# Design review: a minibinder against the terminase small subunit

The binder covered a mostly helical face of the terminase small subunit, with exposed nonpolar side chains in the middle, a charged loop on one side and a short helix near the C-terminus on another.

Target sequence: MYLIECANAYLAAVQLEQKEMDYQTAFAVMMVKKQLQSHVEFLQSEEMKLAEKYGEKDEKGNVKWTERGTFPYRDADAAAGYQKERRALGMTQVEDDFTVQHAPVPEKITPMQLEALEKFIVFGGEG

Starting binder, 87 residues: MKLNIKTKKEVLEQIKEAKKAFEKQAENAGEKTIALLLWLFLRFVRQLFENFDIDDDEELAKEIEKEAKKAFKHFEKLMKKKKKKKQ

Structure prediction before any mutation:
Amino acid sequence: MYLIECANAYLAAVQLEQKEMDYQTAFAVMMVKKQLQSHVEFLQSEEMKLAEKYGEKDEKGNVKWTERGTFPYRDADAAAGYQKERRALGMTQVEDDFTVQHAPVPEKITPMQLEALEKFIVFGGEG
Amino acid sequence: MKLNIKTKKEVLEQIKEAKKAFEKQAENAGEKTIALLLWLFLRFVRQLFENFDIDDDEELAKEIEKEAKKAFKHFEKLMKKKKKKKQ
Repeated sequence: MYLIECANAYLAAVQLEQKEMDYQTAFAVMMVKKQLQSHVEFLQSEEMKLAEKYGEKDEKGNVKWTERGTFPYRDADAAAGYQKERRALGMTQVEDDFTVQHAPVPEKITPMQLEALEKFIVFGGEG
Repeated sequence: MKLNIKTKKEVLEQIKEAKKAFEKQAENAGEKTIALLLWLFLRFVRQLFENFDIDDDEELAKEIEKEAKKAFKHFEKLMKKKKKKKQ
């Protein structure tokens, strides 16, 4: 699986964790977060290095993060460099040693969350 | 997908629910976890703009940016609070 898939699954698990859920779902989202923690932390660290490398800085020396989760680039070459390296980073493969979890279908789950978790949690059972 | 009134409400609910989920988890977390949650939240905001053509709806875009700005300020307060506890 790819690092970007790990991040998307972790994000979806964080979002589900606030919703009221039975203990099976609570355990499943906890296990997803635990099993992907190191991969997501690595991706965060490397993406922050790329933002530092290519992003404009404010007066305090910090990258100028916007409310859209983006930042301005110094020039067009920096933007191209960032996009290329970020894509390659996200497409880095990691071992598929994750233990698939099982949980009932949540009452409230978005299509984006369902797609992000499809490799990590099997929702529901067929009667 | 269609961008209609129902879809607009759904996107706004997603950002508000995500904001609550991330902020609640950050309240009881250490500094590194707070930074991770902020990074994930910004990633989520970017995904919303990419997946729903939000830039075509200036009003929706402004509302999402407003919610994201509130979350960002809250995370900054939490990180400052954790630094004081370490002292």

Nothing here was measured experimentally: the structures and all effects on binding are computational predictions.

The binder's second helix supplied most of the interface. It lay across target Tyr10, Leu11, Val14 and Gln44 and reached the loop running from target Trp65 to Thr70. The first helix also met target Val14, while the third rested against the loop. Each variant carried several binder substitutions and was compared with the template, meaning the best design up to that point.

## The helical face and the neighboring loop

The first variant, Q25K with L42R, ranked better than the starting design. Binder Gln25 had hydrogen-bonded to target Lys33 and the backbone of Val14. Lysine traded those bonds for a salt bridge with target Glu17, although it sat near the like charge of Lys33. Binder Arg42 kept the leucine's contact with target Gly69 and also reached Trp65, whose ring suits a long side chain with a flat, cationic end. Either substitution could have helped, and both entered the template.

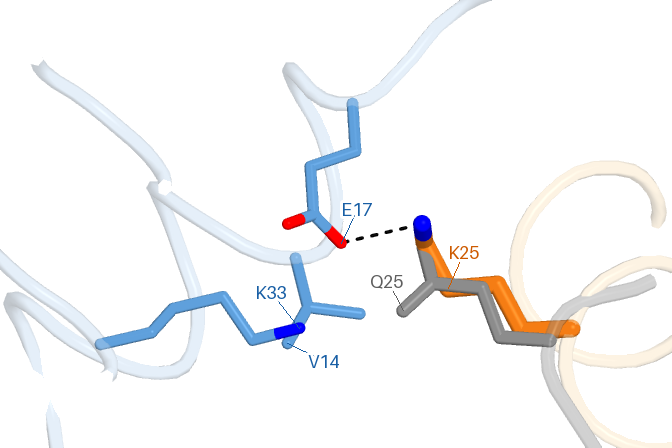
Q25K beside target Val14, Glu17 and Lys33, with the old side chain gray, the new one orange and target residues blue. Only one of the repeated predictions is pictured each time, with dashes for its possible hydrogen bonds; some don't hold up in repeat predictions, and the text doesn't count them.

K25V, L36M, R42F and E65I together were strongly disfavored by the calculation. Binder Val25 and Ile65 could not keep the salt bridges to target Glu17 and Arg68. Binder Met36 shifted from target Gln44 toward Val40 and Glu41, and binder Phe42 left target Trp65 for Arg68. With so much altered, no single cause could be identified.

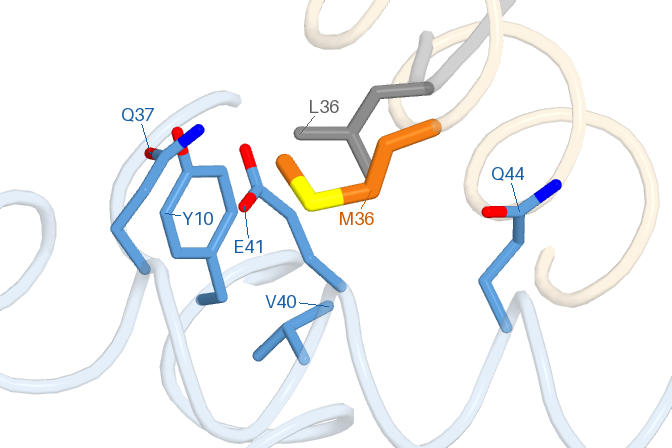
L36M among target Tyr10, Gln37, Val40, Glu41 and Gln44.

Predicted affinity decreased with Q14E and L36G. Binder Leu36 had packed against target Tyr10 and Gln44, whereas glycine only grazed Gln44. Binder Glu14 also loosened the contact with target Thr110. Removing a packed side chain, and putting flexible glycine in a helix, plausibly contributed.

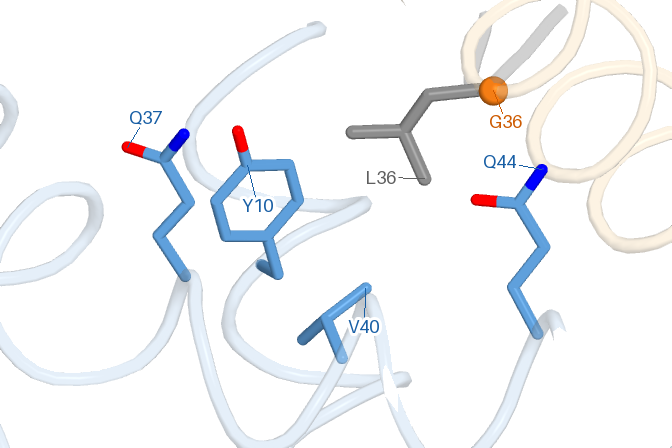
L36G with target Tyr10, Gln37, Val40 and Gln44.

The pair R42Y and E65M ranked far worse. It removed the binder arginine lying against target Trp65 and the glutamate paired with target Arg68. The complex could not be modelled with confidence, so the new contacts remained unknown.

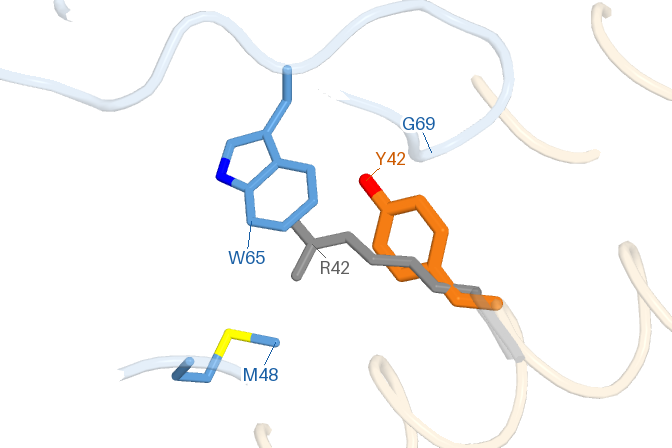
R42Y shown with target Met48, Trp65 and Gly69.

## Around target Leu11 and Met112

A variant carrying F22E, K24R, F44S and L48Y brought a large decrease in predicted affinity. Binder Phe22 had covered target Leu11, Val14 and Gln15, and binder Phe44 had covered Leu11, Gln15 and Met112. Glu22 hardly reached this surface, while Ser44 kept target Leu11 and hydrogen-bonded to Gln15. Binder Tyr48 settled against target Met112, and binder Arg24 lost the contact with target Lys19. Losing both phenyl rings from a largely nonpolar patch probably outweighed the gains.

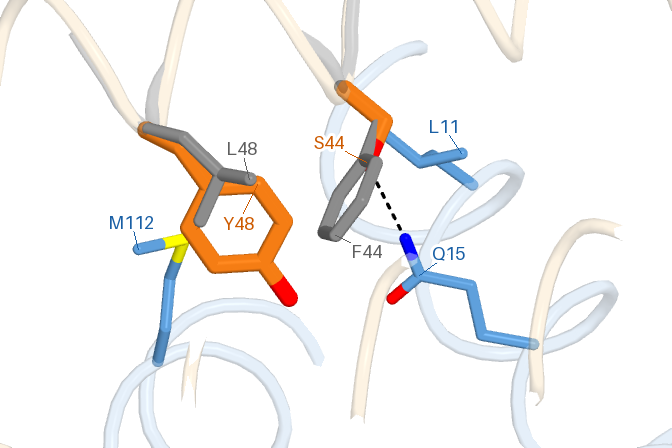
F44S and L48Y near target Leu11, Gln15 and Met112.

## The loop from target Trp65 to Thr70

E65R with K69N left the ranking about the same, and the template was kept. Binder Glu65 had formed a salt bridge with target Arg68. Arginine paired with target Glu67 instead, despite Arg68 nearby, and binder Asn69 still touched Glu67. The loop's adjacent opposite charges apparently offered an alternative partner.

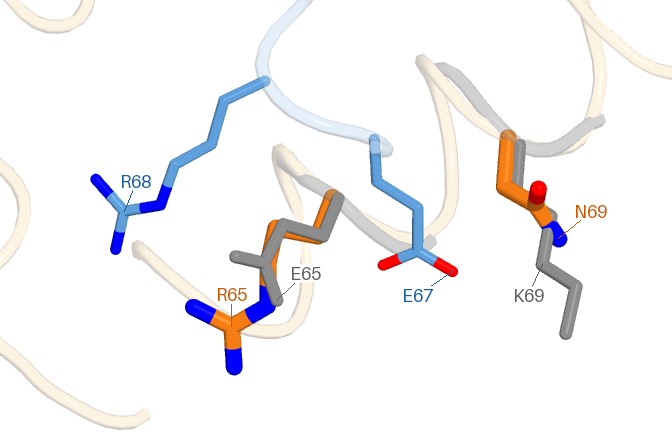
E65R and K69N facing target Glu67 and Arg68.

The calculation strongly disfavored Q14V, R42Y, N51G and K69A in combination. Binder Tyr42 retained the arginine's contacts with target Trp65 and Gly69, though without its charge. The other substitutions weakened or removed contacts with target Thr110, Met112 and Glu67, respectively. The cost may have been spread over these sites.

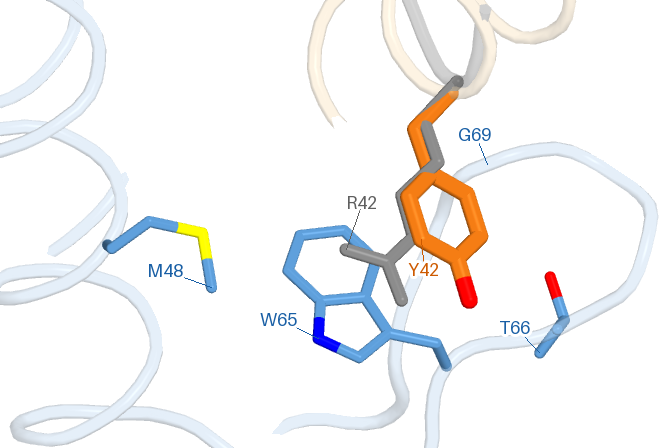
R42Y alongside target Met48, Trp65, Thr66 and Gly69.

## The target's first helix and its flanks

K25A, A35K, R43L and Q47N produced no appreciable change in predicted affinity and were not adopted. Binder Ala25 and Leu43 gave up salt bridges to target Glu17 and Glu47, but the leucine held on to target Ala7 and Leu11 and added Ile4. Binder Asn47 preserved the hydrogen bond to target Asn8, and binder Lys35, like the alanine, only brushed target Gln44. Neither salt bridge seemed essential, though new packing may have compensated.

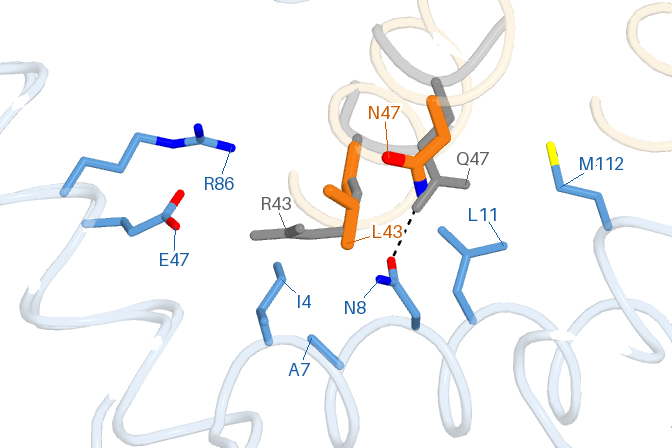
R43L and Q47N with target Ile4, Ala7, Asn8, Leu11, Glu47, Arg86 and Met112.

Predicted affinity fell sharply for K25E, L36V, F49Q and E65K. Binder Glu25 paired with target Lys33 but faced the like charge of Glu17. The shorter binder Val36 lost target Tyr10, and binder Gln49 lost the phenylalanine's packing on target Arg68. Binder Lys65 sat near that arginine without the bridge to Glu67 that Arg65 had found. Lost packing and repulsion could both have mattered.

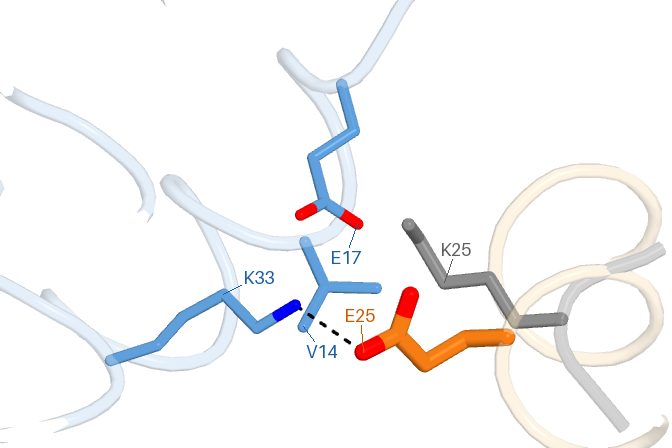
K25E near target Val14, Glu17 and Lys33.

## The loop and the ends of the binder's second helix

R42L combined with N51L ranked worse. Back as leucine, binder position 42 touched target Arg68 rather than Trp65 and Gly69, and binder Trp39 lost target Met48. Binder Leu51 made less contact with target Met112 than asparagine had. The result was consistent with a useful role for Arg42, without isolating it.

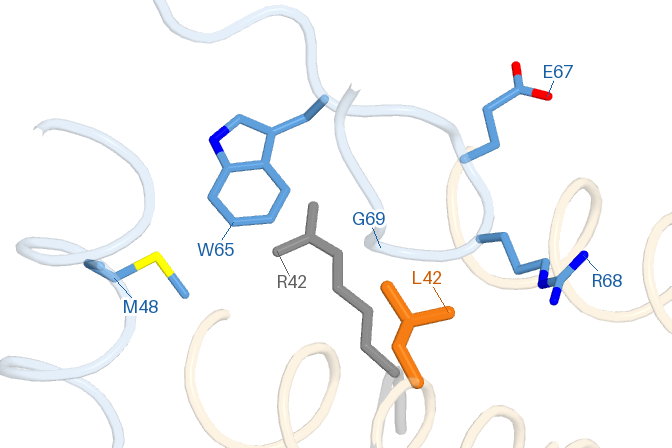
R42L with target Met48, Trp65, Glu67, Arg68 and Gly69.

The calculation was essentially indifferent to K24E, G30N, R46P and F72I, so the template stood. Binder Arg46 had bridged to target Glu47, hydrogen-bonded to the Gly69 backbone and touched Thr70, whereas proline only packed on Arg68. Binder Ile72 kept target Glu67, and binder Glu24 and Asn30 made no lasting contact. A salt bridge appeared between binder Glu17 and target Lys108, but the contacts did not clearly explain why a mid-helix proline was tolerated.

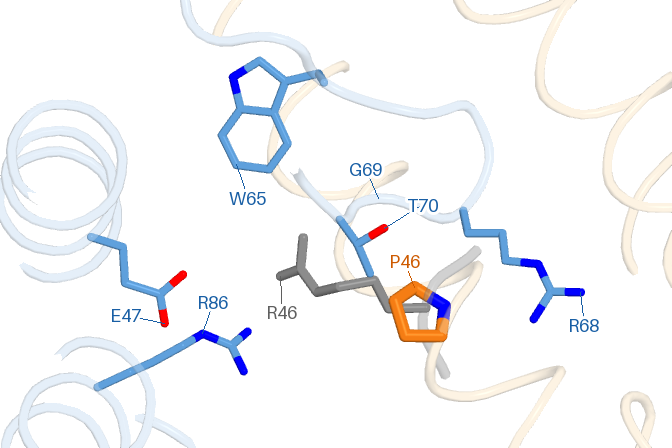
R46P with target Glu47, Trp65, Arg68, Gly69, Thr70 and Arg86.

## The center of the helical face

R43K and Q47D ranked about level with the template, which was retained. Binder Lys43 lost the salt bridge to target Glu47 but still lay on Ala7 and Leu11. It also hydrogen-bonded to target Asn8, a bond that binder Asp47 no longer made. The side chain's nonpolar stem at position 43 may have mattered more than its tip.

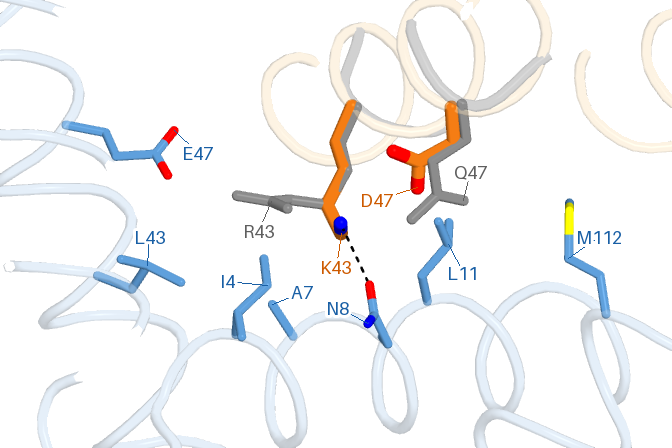
R43K and Q47D among target Ile4, Ala7, Asn8, Leu11, Leu43, Glu47 and Met112.

With L36R and N51L, predicted affinity was largely unchanged, and neither was carried forward. Binder Arg36 kept both target Tyr10 and Gln44, unlike the methionine, glycine and valine tried there. It also formed a salt bridge with target Glu41, while binder Lys32 lost its own. Binder Leu51 packed on target Met112 this time. Spanning Tyr10 and Gln44 thus appeared to be what position 36 needed.

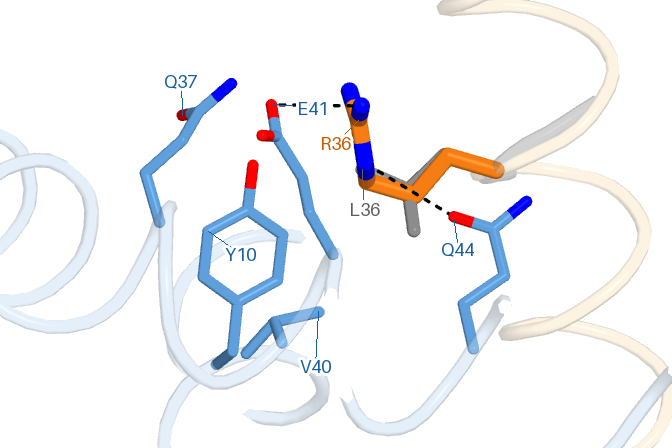
L36R with target Tyr10, Gln37, Val40, Glu41 and Gln44.

W39H together with L40N was heavily disfavored. Binder Trp39 had spread across target Val40, Leu43, Gln44, Glu47 and Met48. The smaller histidine hydrogen-bonded to Glu47 but lost Val40 and Leu43. Binder Asn40 only skimmed target Tyr10 and Leu11, where leucine had packed. Smaller, more polar residues probably left this hydrophobic center poorly covered.

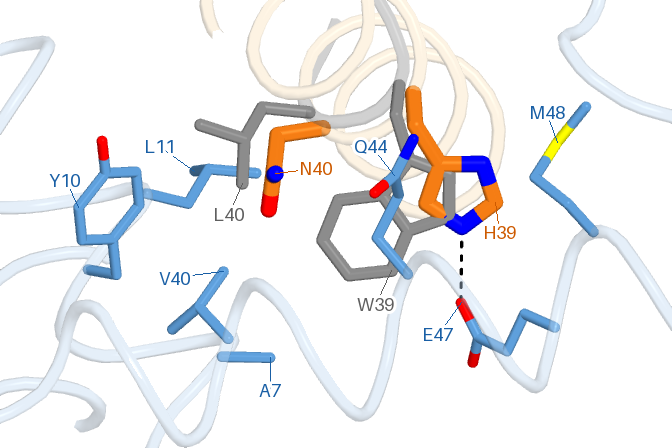
W39H and L40N against target Ala7, Tyr10, Leu11, Val40, Gln44, Glu47 and Met48.

## The rim of the interface

A18E and R42P ranked far below the template. Binder Glu18 gained packing on target Gln15, but binder Pro42 exchanged target Trp65 and Gly69 for Arg68. Farther away, binder Leu36 lost target Gln44. Proline cannot donate a backbone hydrogen bond and may have disturbed the helix here, although it had been tolerated at position 46.

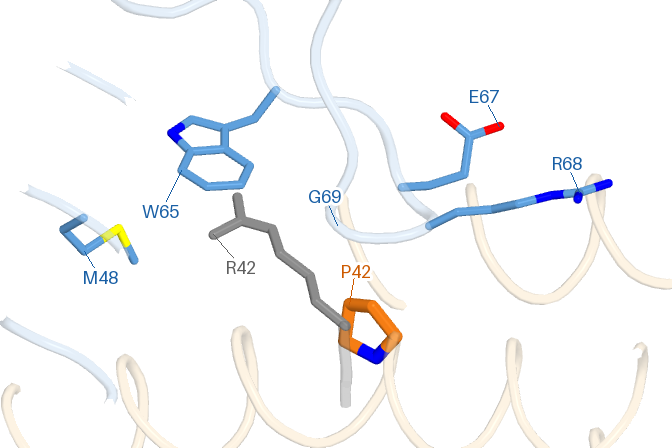
R42P with target Met48, Trp65, Glu67, Arg68 and Gly69.

Predicted affinity increased with I15M, E23M, N51R and K82R, and all four joined the template. Binder Arg51 kept the asparagine's packing on target Met112 and added a salt bridge to Glu115, which the glycine and leucine tried earlier could not form. Binder positions 15, 23 and 82 had no persistent target contact before or after. N51R was therefore the likeliest contributor, although effects on the binder's own fold could not be excluded.

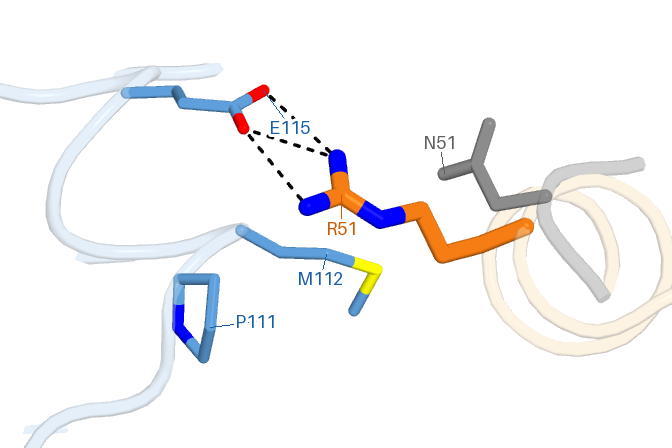
N51R beside target Pro111, Met112 and Glu115.

R42F with F49L ranked worse than this new template. Binder Phe42 touched target Glu67, Arg68 and Gly69 but not Trp65. Binder Leu49 scarcely reached target Arg68, against which the phenylalanine had packed, and binder Val45 and Arg46 also lost loop contacts. A looser hold on the loop was a plausible cause.

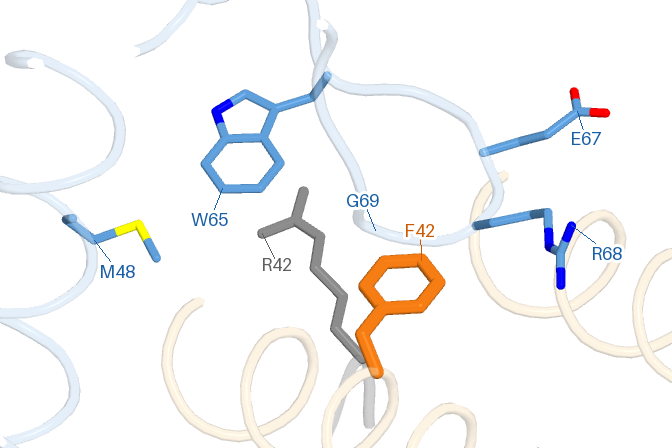
R42F with target Met48, Trp65, Glu67, Arg68 and Gly69.

R43L and D55A made little difference to the ranking and were not kept. Binder Leu43 retained target Leu11 but lost Ala7 and the salt bridge to Glu47, which binder Arg46 took up. Binder Ala55 gave up the bridge to target Arg68. Neighboring charged residues may have made both bridges dispensable.

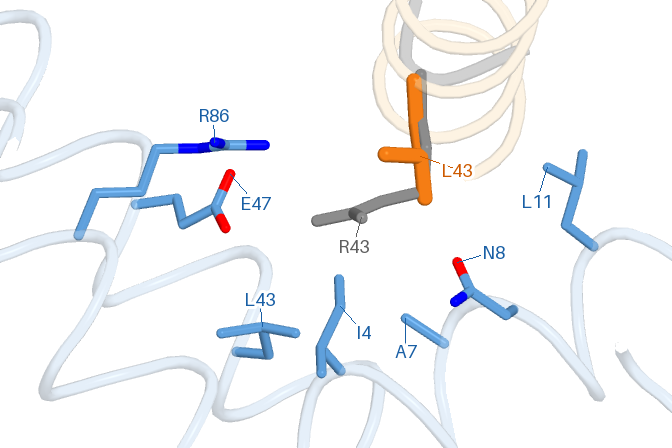
R43L among target Ile4, Ala7, Asn8, Leu11, Leu43, Glu47 and Arg86.

## What the target wants from a binder

The best design carried I15M, E23M, Q25K, L42R, N51R and K82R. It ranked far better than the start, and its interface was predicted with confidence.

Final binder: MKLNIKTKKEVLEQMKEAKKAFMKKAENAGEKTIALLLWLFRRFVRQLFERFDIDDDEELAKEIEKEAKKAFKHFEKLMKKRKKKKQ

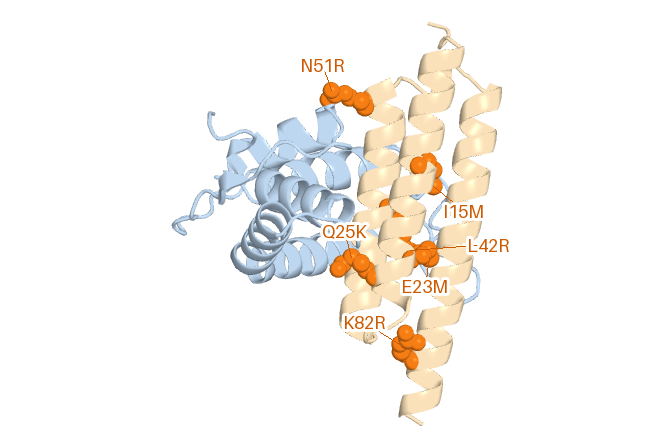
The final complex, with the target pale blue, the binder pale orange and side chains that differ from the start as orange spheres.

Since substitutions were always grouped, preferences at single positions remained inferences. The predictions favored a large hydrophobic center: binder Phe22, Leu40 and Phe44 over target Tyr10, Leu11, Val14 and Met112, and binder Trp39 against target Leu43 and Met48. Binder position 36 did best with leucine or arginine, which reached both target Tyr10 and Gln44.

At the rim, the calculation favored binder Arg42 against target Trp65 and Gly69, binder Phe49 against target Arg68, and binder Arg51 reaching past target Met112 to Glu115. Binder Lys25 suited target Glu17, though alanine was tolerated in one combination. Binder positions 43, 46, 47 and 55 accepted changes, and position 65 accepted arginine, which found another charged partner.

The predictions argued against small or polar replacements in the hydrophobic center, against losing Phe49, and against replacing Arg42: every variant with leucine, phenylalanine, tyrosine or proline there ranked below its arginine-bearing template.